Q: The target is a stress-response A/B barrel domain-containing protein from Rhizoctonia solani.

Target sequence: MIIHCVLFKINDGDEEYKKKIRAAIEAALRAVPTISKEAEFGPPISLGDSKEYDFALIARFPDRTALDAYAKDPKHEEAKEKVIYPNVKREETIVYDLEYGANSEA

Starting antibody Fv: VH: EVQLVESGGGLVQPGGSLRLSCAASGFNFKDHSMSWVRQAPGKGLEWVSVIYRDGKIYYADSVKGRFTISRHNSKNTLYLQMNSLRAEDTAVYYCARLPFPFDVWGQGTTVTVSS VL: DIVMTQSPSFLSASVGDRVTITCRASQGVSIYLAWYQQKPGKAPKLLIYAAYLPASGVPSRFSGSGSGTEFTLTISSLQPEDFATYYCQQEFSIILETFGQGTKLEIK

Structure prediction before any mutation:
Amino acid sequence: MIIHCVLFKINDGDEEYKKKIRAAIEAALRAVPTISKEAEFGPPISLGDSKEYDFALIARFPDRTALDAYAKDPKHEEAKEKVIYPNVKREETIVYDLEYGANSEA
Amino acid sequence: EVQLVESGGGLVQPGGSLRLSCAASGFNFKDHSMSWVRQAPGKGLEWVSVIYRDGKIYYADSVKGRFTISRHNSKNTLYLQMNSLRAEDTAVYYCARLPFPFDVWGQGTTVTVSS
Amino acid sequence: DIVMTQSPSFLSASVGDRVTITCRASQGVSIYLAWYQQKPGKAPKLLIYAAYLPASGVPSRFSGSGSGTEFTLTISSLQPEDFATYYCQQEFSIILETFGQGTKLEIK
């Protein structure tokens, strides 16, 4: 089981702009056929602890093949080009994928 | 408040030139792509040109080679240089903020191309 | 070239009516469709983005639905201030952003 974690910094703007962009990113990524149906999106709970990251995606995939299929999905590339890249500080985006339940490697 | 204010419209003869300006306020102008959209009298909306935040520029075929979009980020201003004007360029010209979709529009400036 | 076709081009309805305006794209545009309202002498105003998400301050009587090639804008209970022309716009092609021809809504 893999957890795909993405932290976004949305471009500078007022709160109405940021709210719209968070909703648009969620809508665009949920339209990707290969995204996990259990994907969750949201802003940070803690204002001071976010280090200016103001939106996150948490998604579960059963294995690396499923994650790779999502990463290569043409609809995923469309979401990045049309919504994410124009509205997000691309070079500051954090992607952190971890294996669920893994606690040692032999 | 987020605001866009166009200026520079007027009456001009065919073959003439005009430069439109769009003053932006209330948001971080450099972080947004910007567009011009026009509307001829009694007609629908027609996209004219876009300048993306990364500097990429595109034009509608009807204006390509005659119009030049530009921006000055430190002045929070978008420009449209219109050369070789034709009667069919007569319209209200709006500037609009991207991205996805045009969420803020100016009130427009009127360009009339007439002998 | 993505052609956006709206229907009807003209609509007359009474206050309180449920009104539906449709927009058809000549190619699939996924959810990348917006709806605008324009009142006479005014700039267009964004109503709906991403096919179904309301813009800030838009009354709850406005809703959007659809994906791919067929989209609808619905006004659940028409109000006198909803007299306007409505445009759809595809944003699937960022180079060739195109508008529908418009739907003029008159209130009886």

A: The structures are computed models, so every effect on binding is a prediction rather than a measurement.

Q: Numbering sequentially along the heavy (HC) and light (LC) chains, the first trial is HC p.His32Tyr/p.Leu98Gly. His32 in CDR-H1 rests against target Tyr17, while Leu98 in CDR-H3 has no stable contact. How well does this variant bind?

A: Probably far less well than the starting design, which stays the running best. No reliable complex emerges. Tyrosine may crowd the site and glycine may loosen the loop, but their effects cannot be separated.

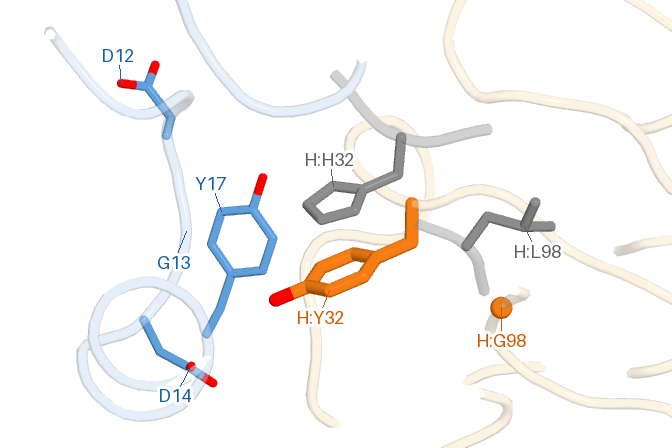
HC p.His32Tyr/p.Leu98Gly with target Asp12, Gly13, Asp14 and Tyr17; in close-ups, old side chains are gray, new ones orange and target residues blue. These views use one predicted model apiece and draw its polar contacts as dashes; only those that persist from model to model count as bonds in the text.

Q: In HC p.Asp31Met/p.Asp103Asn, Asp31 makes a backbone hydrogen bond with target Asn11 and sits near the like-charged Asp12. Asp103 in CDR-H3 forms a salt bridge with target Lys20. Is the variant affinity-enhancing, affinity-reducing or neutral?

A: Strongly affinity-reducing, by prediction, and it is dropped. Its placement is uncertain, but losing the charge that pairs with Lys20 could outweigh any relief of repulsion near Asp12.

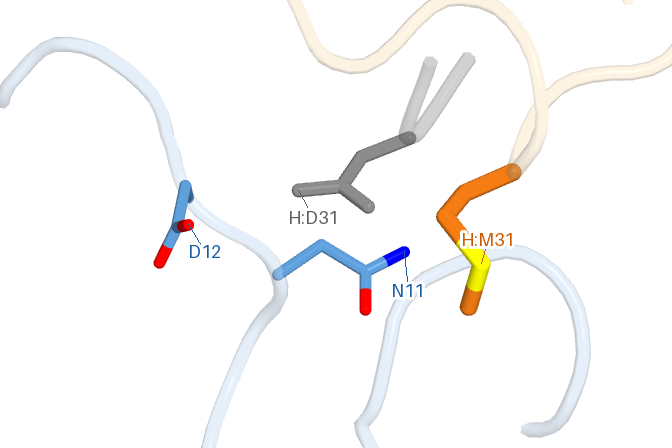
HC p.Asp31Met with target Asn11 and Asp12.

Q: Does HC p.Arg53Lys/LC p.Ala55Glu sacrifice binding strength? Arg53 in CDR-H2 hydrogen-bonds to target Asn11, and Ala55 in CDR-L2 has no lasting contact.

A: No, predicted strength improves, and this becomes the running best. HC Lys53 keeps the Asn11 bond, adds hydrogen bonds to the backbone of target Tyr85 and Val88, and lies against Pro86. LC Glu55 gives target Lys20 another salt bridge. Either may help, apparently outweighing the loss of LC Ile31's contact with target Ala27 and LC Tyr49's bond to the Lys20 backbone.

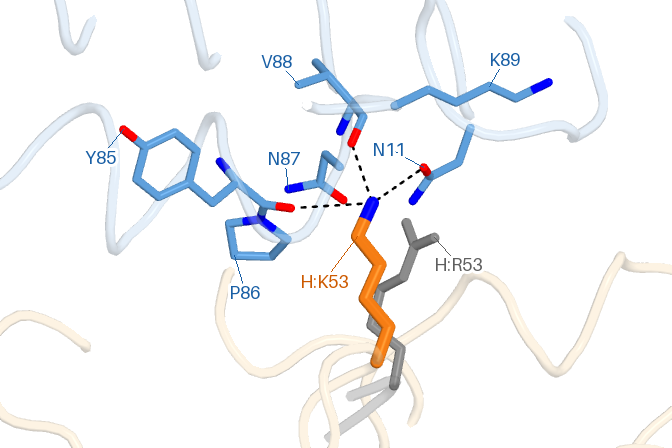
HC p.Arg53Lys with target Asn11, Tyr85, Pro86, Asn87, Val88 and Lys89.

Q: Would HC p.Ser33Val/p.Asp103Trp disrupt binding? Ser33 grazes target Pro86, and Asp103 pairs with target Lys20.

A: Yes, modelled binding is weaker, and neither replacement is kept. Neither new residue holds a contact, and the binder shifts, losing contacts from HC Asn28 and Asp31 to the target's Asn11–Asp12 loop. The missing salt bridge is a plausible cause.

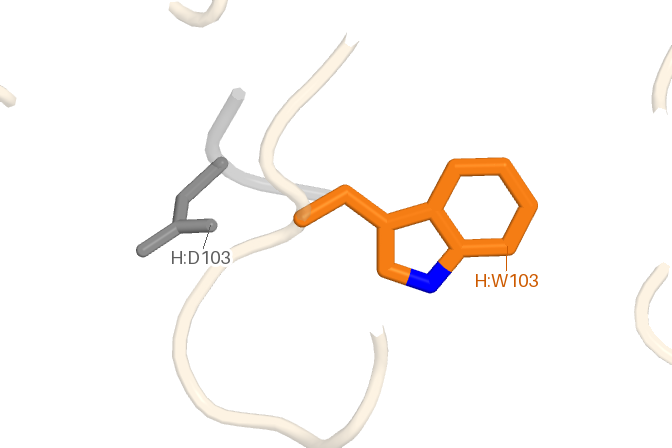
HC p.Asp103Trp, with the earlier binder laid onto the new pose and no target residue near enough to draw.

Q: HC p.Asp103Glu/LC p.Ser56Gly alters that same partner of target Lys20, along with a CDR-L2 serine hydrogen-bonded to target Glu16. How well does it bind?

A: Probably less well, so the running best stands. HC Glu103 keeps the charge but not the salt bridge, suggesting that side-chain length matters. LC Gly56 has no hydroxyl to offer and only brushes Glu16, which may also contribute.

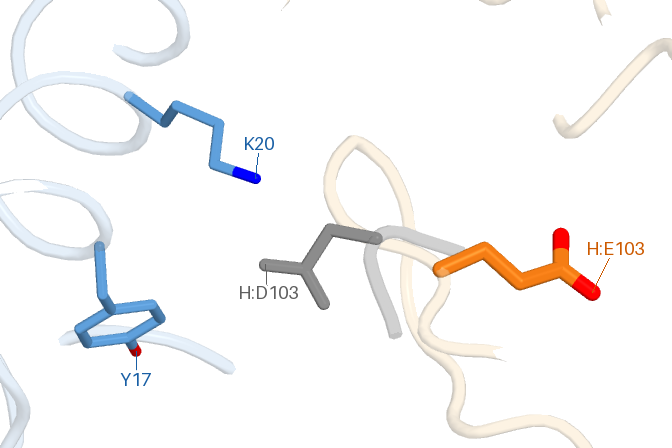
HC p.Asp103Glu with target Tyr17 and Lys20.

Q: How would you classify HC p.Leu98Met/LC p.Ile31Gly? Leu98 now lightly touches target Tyr17 and Asn87, and Ile31 in CDR-L1 leans on target Ala31.

A: As affinity-reducing in the model, and it is set aside. Neither new residue engages the target. Despite a new salt bridge from HC Lys56 to target Glu81, contacts with target Asp12 and Ala23 are lost. Glycine presumably leaves the nonpolar surface at Ala31 uncovered, though methionine may share the cost.

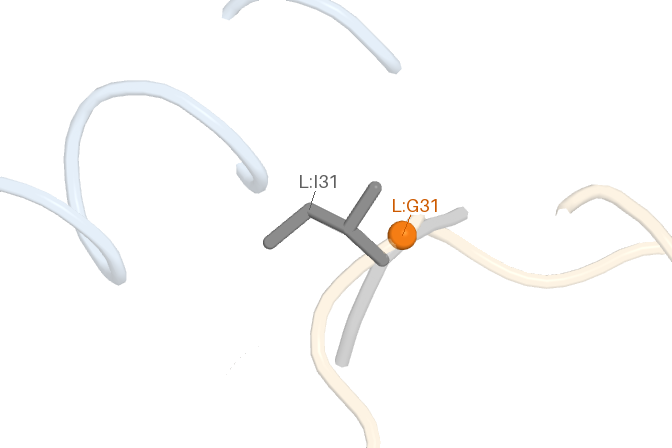
LC p.Ile31Gly, with the earlier binder laid onto the new pose and no target residue near enough to draw.

Q: Does LC p.Tyr49Phe/p.Ser93Thr cost binding strength? Framework residue Tyr49 lies against target Lys20 and Ala24, while Ser93 in CDR-L3 skims target Lys82.

A: No, predicted strength is about the same, and the running best is unchanged. LC Phe49 keeps the tyrosine's contacts, so the hydroxyl seems dispensable. LC Thr93 settles against Lys82, but LC Phe92 loses its backbone bond to that lysine and its contact with target Glu78.

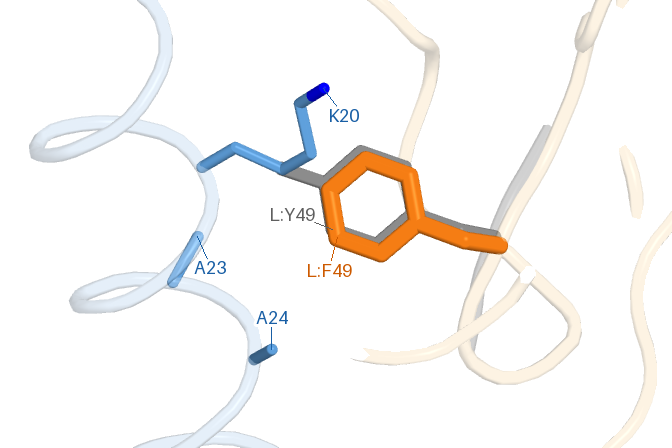
LC p.Tyr49Phe with target Lys20, Ala23 and Ala24.

Q: In LC p.Tyr32Trp/p.Glu55Ile, Tyr32 contacts target Ala28, Glu78, Lys82 and Val83 and hydrogen-bonds to the Ala79 backbone. Glu55 pairs with target Lys20. Would binding be disrupted?

A: Yes, severely, according to the prediction, and the variant is discarded. The model finds no dependable arrangement. Tryptophan may fit poorly where tyrosine spans the target's helices, and isoleucine cannot form a salt bridge.

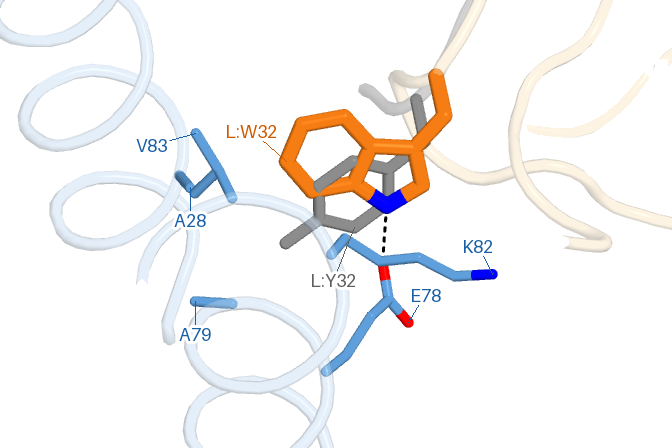
LC p.Tyr32Trp with target Ala28, Glu78, Ala79, Lys82 and Val83.

Q: After HC p.Asp103Ile alone, at the aspartate paired with target Lys20, how well does the binder bind?

A: Probably less well, and the aspartate stays. Ile103 makes no stable contact. HC Phe102 gains contacts with target Lys20 and Ile21, but those from HC Asn28 and Asp31 to the Asn11–Asp12 loop disappear. This isolates the value of Asp103, whose salt bridge likely helps position the heavy chain.

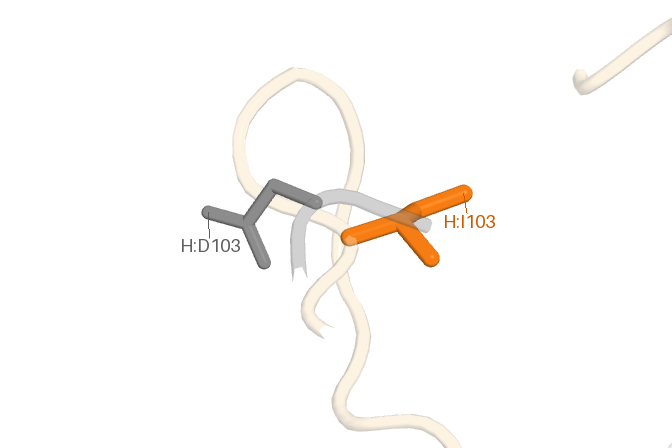
HC p.Asp103Ile, with the earlier binder laid onto the new pose and no target residue near enough to draw.

Q: Is LC p.Tyr49Asp/p.Ser56His enhancing, reducing or neutral? Tyr49 covers target Lys20 and Ala24, and Ser56 hydrogen-bonds to target Glu16.

A: Predicted affinity is greatly reduced, so it is not adopted. No convincing complex forms. Aspartate lacks the ring's broad nonpolar face, and histidine may be too large to stand in for serine.

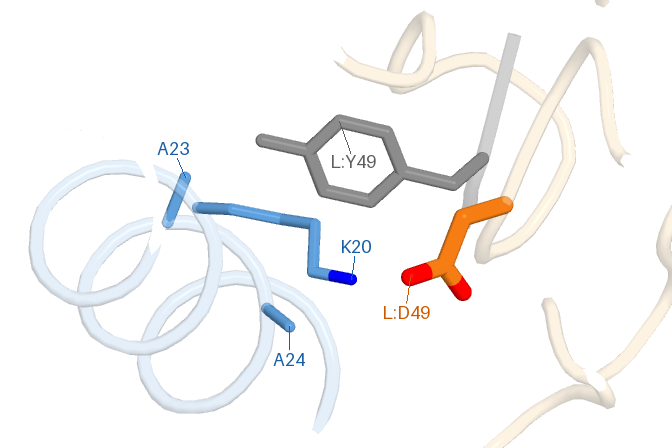
LC p.Tyr49Asp with target Lys20, Ala23 and Ala24.

Q: Does LC p.Phe92Tyr sacrifice strength? Phe92 in CDR-L3 rests on target Glu78, and its backbone hydrogen-bonds to target Lys82.

A: No, computed strength is preserved, and the running best retains phenylalanine. Tyrosine keeps those interactions, adds a hydrogen bond to Glu78 and presses against Lys82. The new bond may do little more than replace bonds to water.

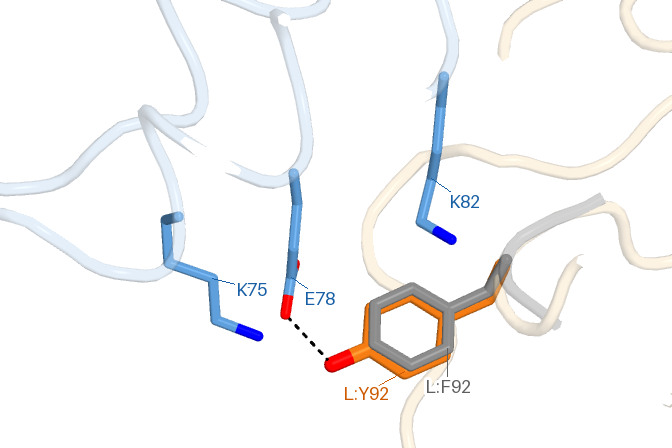
LC p.Phe92Tyr with target Lys75, Glu78 and Lys82.

Q: Would LC p.Tyr49Pro, at the ring lying against target Lys20 and Ala24, disrupt binding?

A: Yes, predicted binding suffers greatly, and tyrosine stays. The binder cannot be placed with confidence. Proline removes the aromatic surface and may also distort the framework leading into CDR-L2.

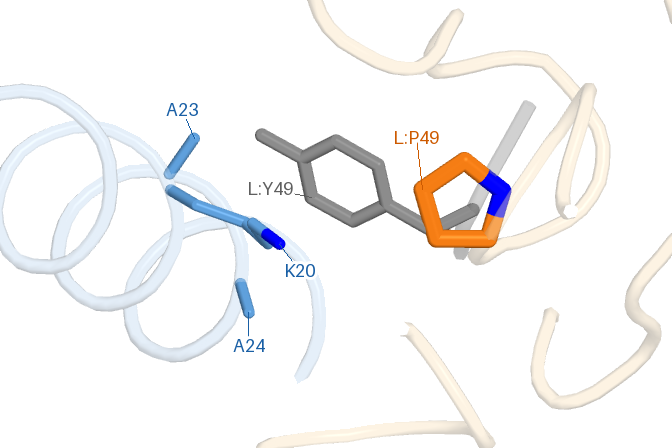
LC p.Tyr49Pro with target Lys20, Ala23 and Ala24.

Q: HC p.His32Tyr/LC p.Ile31Trp replaces the histidine against target Tyr17 and the isoleucine against target Ala31. How well does it bind?

A: Probably far less well, and it is dropped. There is no trustworthy structure to inspect, though either larger ring could cause crowding. Both variants carrying HC Tyr32 fare badly, which casts suspicion on it without isolating it.

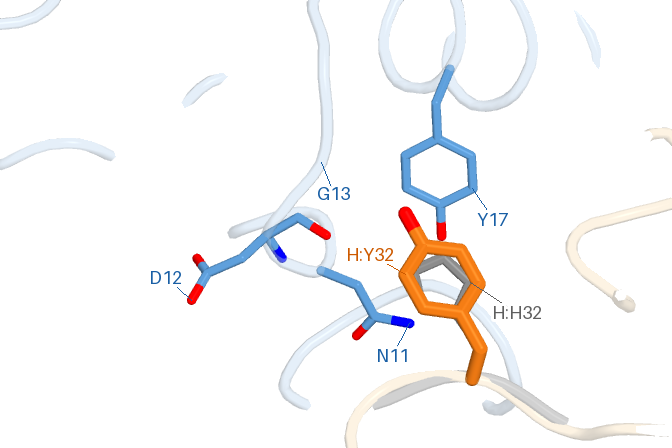
HC p.His32Tyr, laid onto the earlier design's pose, with target Asn11, Asp12, Gly13 and Tyr17.

Q: How would you classify LC p.Leu53Gly? Leu53 in CDR-L2 sits against target Ala23.

A: As strongly affinity-reducing in the model, so leucine remains. No well-defined complex results. Glycine probably both uncovers a hydrophobic patch and makes the loop more flexible.

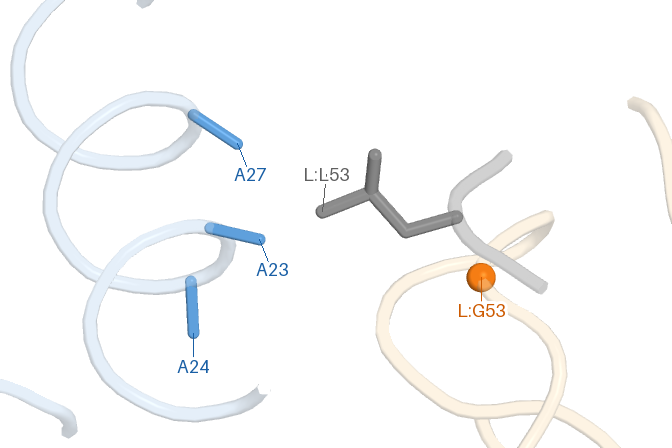
LC p.Leu53Gly with target Ala23, Ala24 and Ala27.

Q: Does LC p.Ala50Met/p.Ile94Asn sacrifice strength? Ala50 in CDR-L2 just reaches target Ala27, and Ile94 in CDR-L3 grazes target Lys82.

A: No, predicted strength improves, making this the running best. LC Met50 lies across target Ala24 and Ala28, LC Asn94 hydrogen-bonds to Lys82, and LC Ile31 regains target Ala27. A few heavy-chain contacts with the target's loops are lost. Methionine plausibly fills space above the small alanines while asparagine suits the charged lysine, but neither can take sole credit.

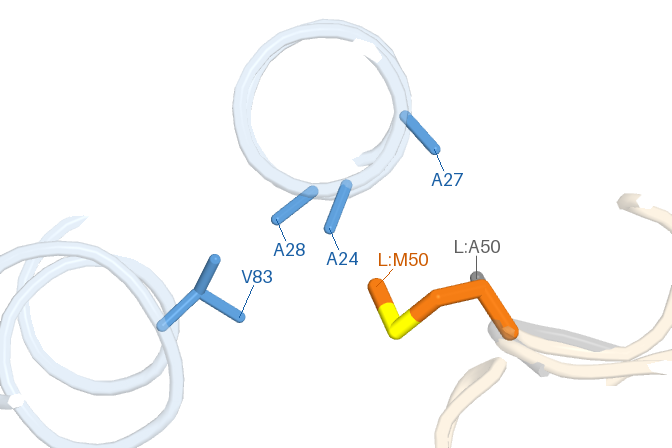
LC p.Ala50Met with target Ala24, Ala27, Ala28 and Val83.

Q: Would LC p.Tyr32Asn/p.Tyr52Phe disrupt binding? Tyr32 now rests against target Lys82, and Tyr52 brushes target Ala27.

A: Yes, modelled binding is much weaker, and the running best stands. The binder docks differently, with LC Asn32 against Ala27 and LC Phe52 against target Lys20. Removing the ring beside Lys82 seems the likelier cause, though it is not tested alone.

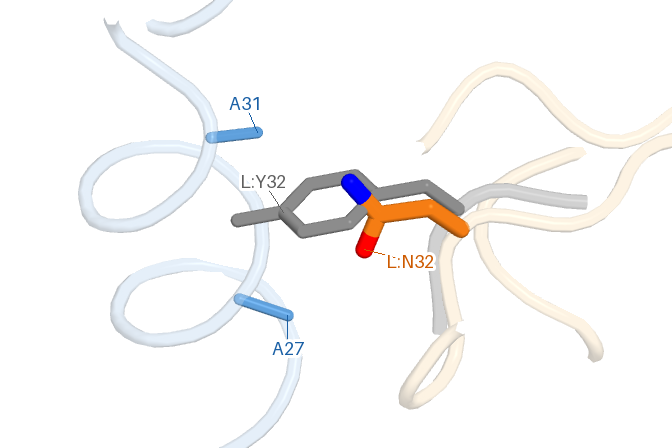
LC p.Tyr32Asn, with the earlier binder laid onto the new pose, beside target Ala27 and Ala31.

Q: HC Pro101 in CDR-H3 has no stable target contact. After HC p.Pro101Ile, how well does the binder bind?

A: Probably better, and this becomes the running best. Ile101 only skims target Lys20, too little to explain the gain. However, HC Pro99 gains a backbone hydrogen bond to target Asn87, LC Tyr32 reaches target Ala28, and LC Met50 reaches target Ala27. Releasing proline's backbone constraint may let the surrounding loops settle more closely.

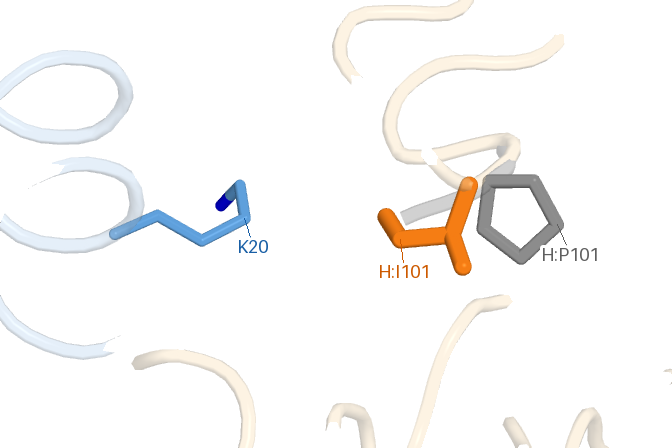
HC p.Pro101Ile with target Lys20.

Q: Is LC p.Tyr49Glu/p.Asn94Gln enhancing, reducing or neutral? Tyr49 contacts target Lys20, and Asn94 now only grazes target Lys82.

A: Strongly reducing for predicted affinity, and it is not kept. LC Glu49 touches Lys20 without forming a salt bridge, and LC Gln94 holds no contact. Together with the other replacements at LC position 49, this suggests that an aromatic face matters more there than a complementary charge.

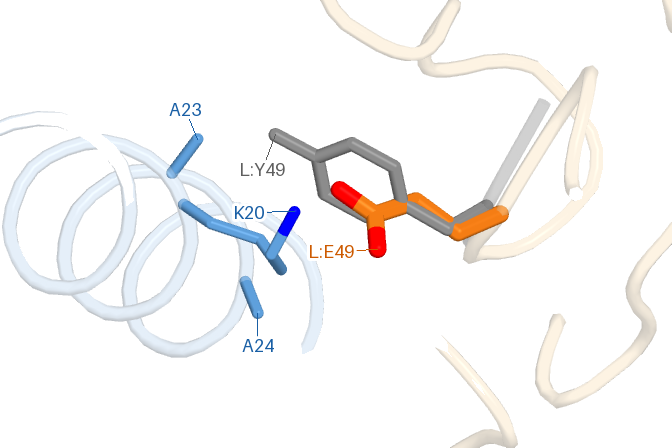
LC p.Tyr49Glu with target Lys20, Ala23 and Ala24.

Q: Which design is best overall?

A: The one carrying HC p.Arg53Lys/p.Pro101Ile and LC p.Ala50Met/p.Ala55Glu/p.Ile94Asn. It is predicted to bind far better than the start, with a confidently modelled interface.

Its sequence: VH: EVQLVESGGGLVQPGGSLRLSCAASGFNFKDHSMSWVRQAPGKGLEWVSVIYKDGKIYYADSVKGRFTISRHNSKNTLYLQMNSLRAEDTAVYYCARLPFIFDVWGQGTTVTVSS VL: DIVMTQSPSFLSASVGDRVTITCRASQGVSIYLAWYQQKPGKAPKLLIYMAYLPESGVPSRFSGSGSGTEFTLTISSLQPEDFATYYCQQEFSNILETFGQGTKLEIK

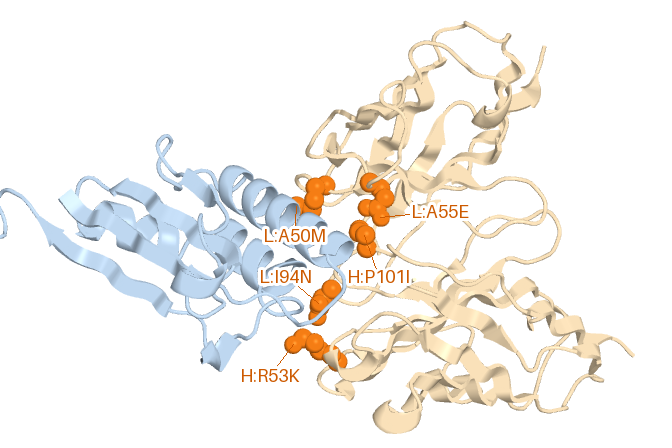
The whole final complex, with the target pale blue, the binder pale orange and side chains that differ from the start as orange spheres.

Q: What does this target want from a binder?

A: The predictions favor acidic partners for target Lys20, supplied by HC Asp103 and LC Glu55, with an aromatic ring alongside at LC 49. They also favor nonpolar cover for the helix face bearing target Ala23, Ala24, Ala27, Ala28 and Ala31, from LC Leu53, Met50 and Ile31. HC Phe100 reaches target Ile21 and Val83, and isoleucine is preferred to proline at HC 101.

Around target Glu78 and Lys82, the models favor tyrosine at LC 32 and either phenylalanine or tyrosine at LC 92. At the edges, LC Ser56 hydrogen-bonds to target Glu16, HC His32 meets Tyr17, HC Lys53 meets Pro86, and HC Arg97 pairs with Asp14.

The clearest things to avoid are losing HC Asp103, putting proline at LC 49 and stripping LC Leu53 to glycine. Paired replacements also argue, less firmly, against acids at LC 49, bulkier residues at HC 32, and large changes in size at LC 31 or 32.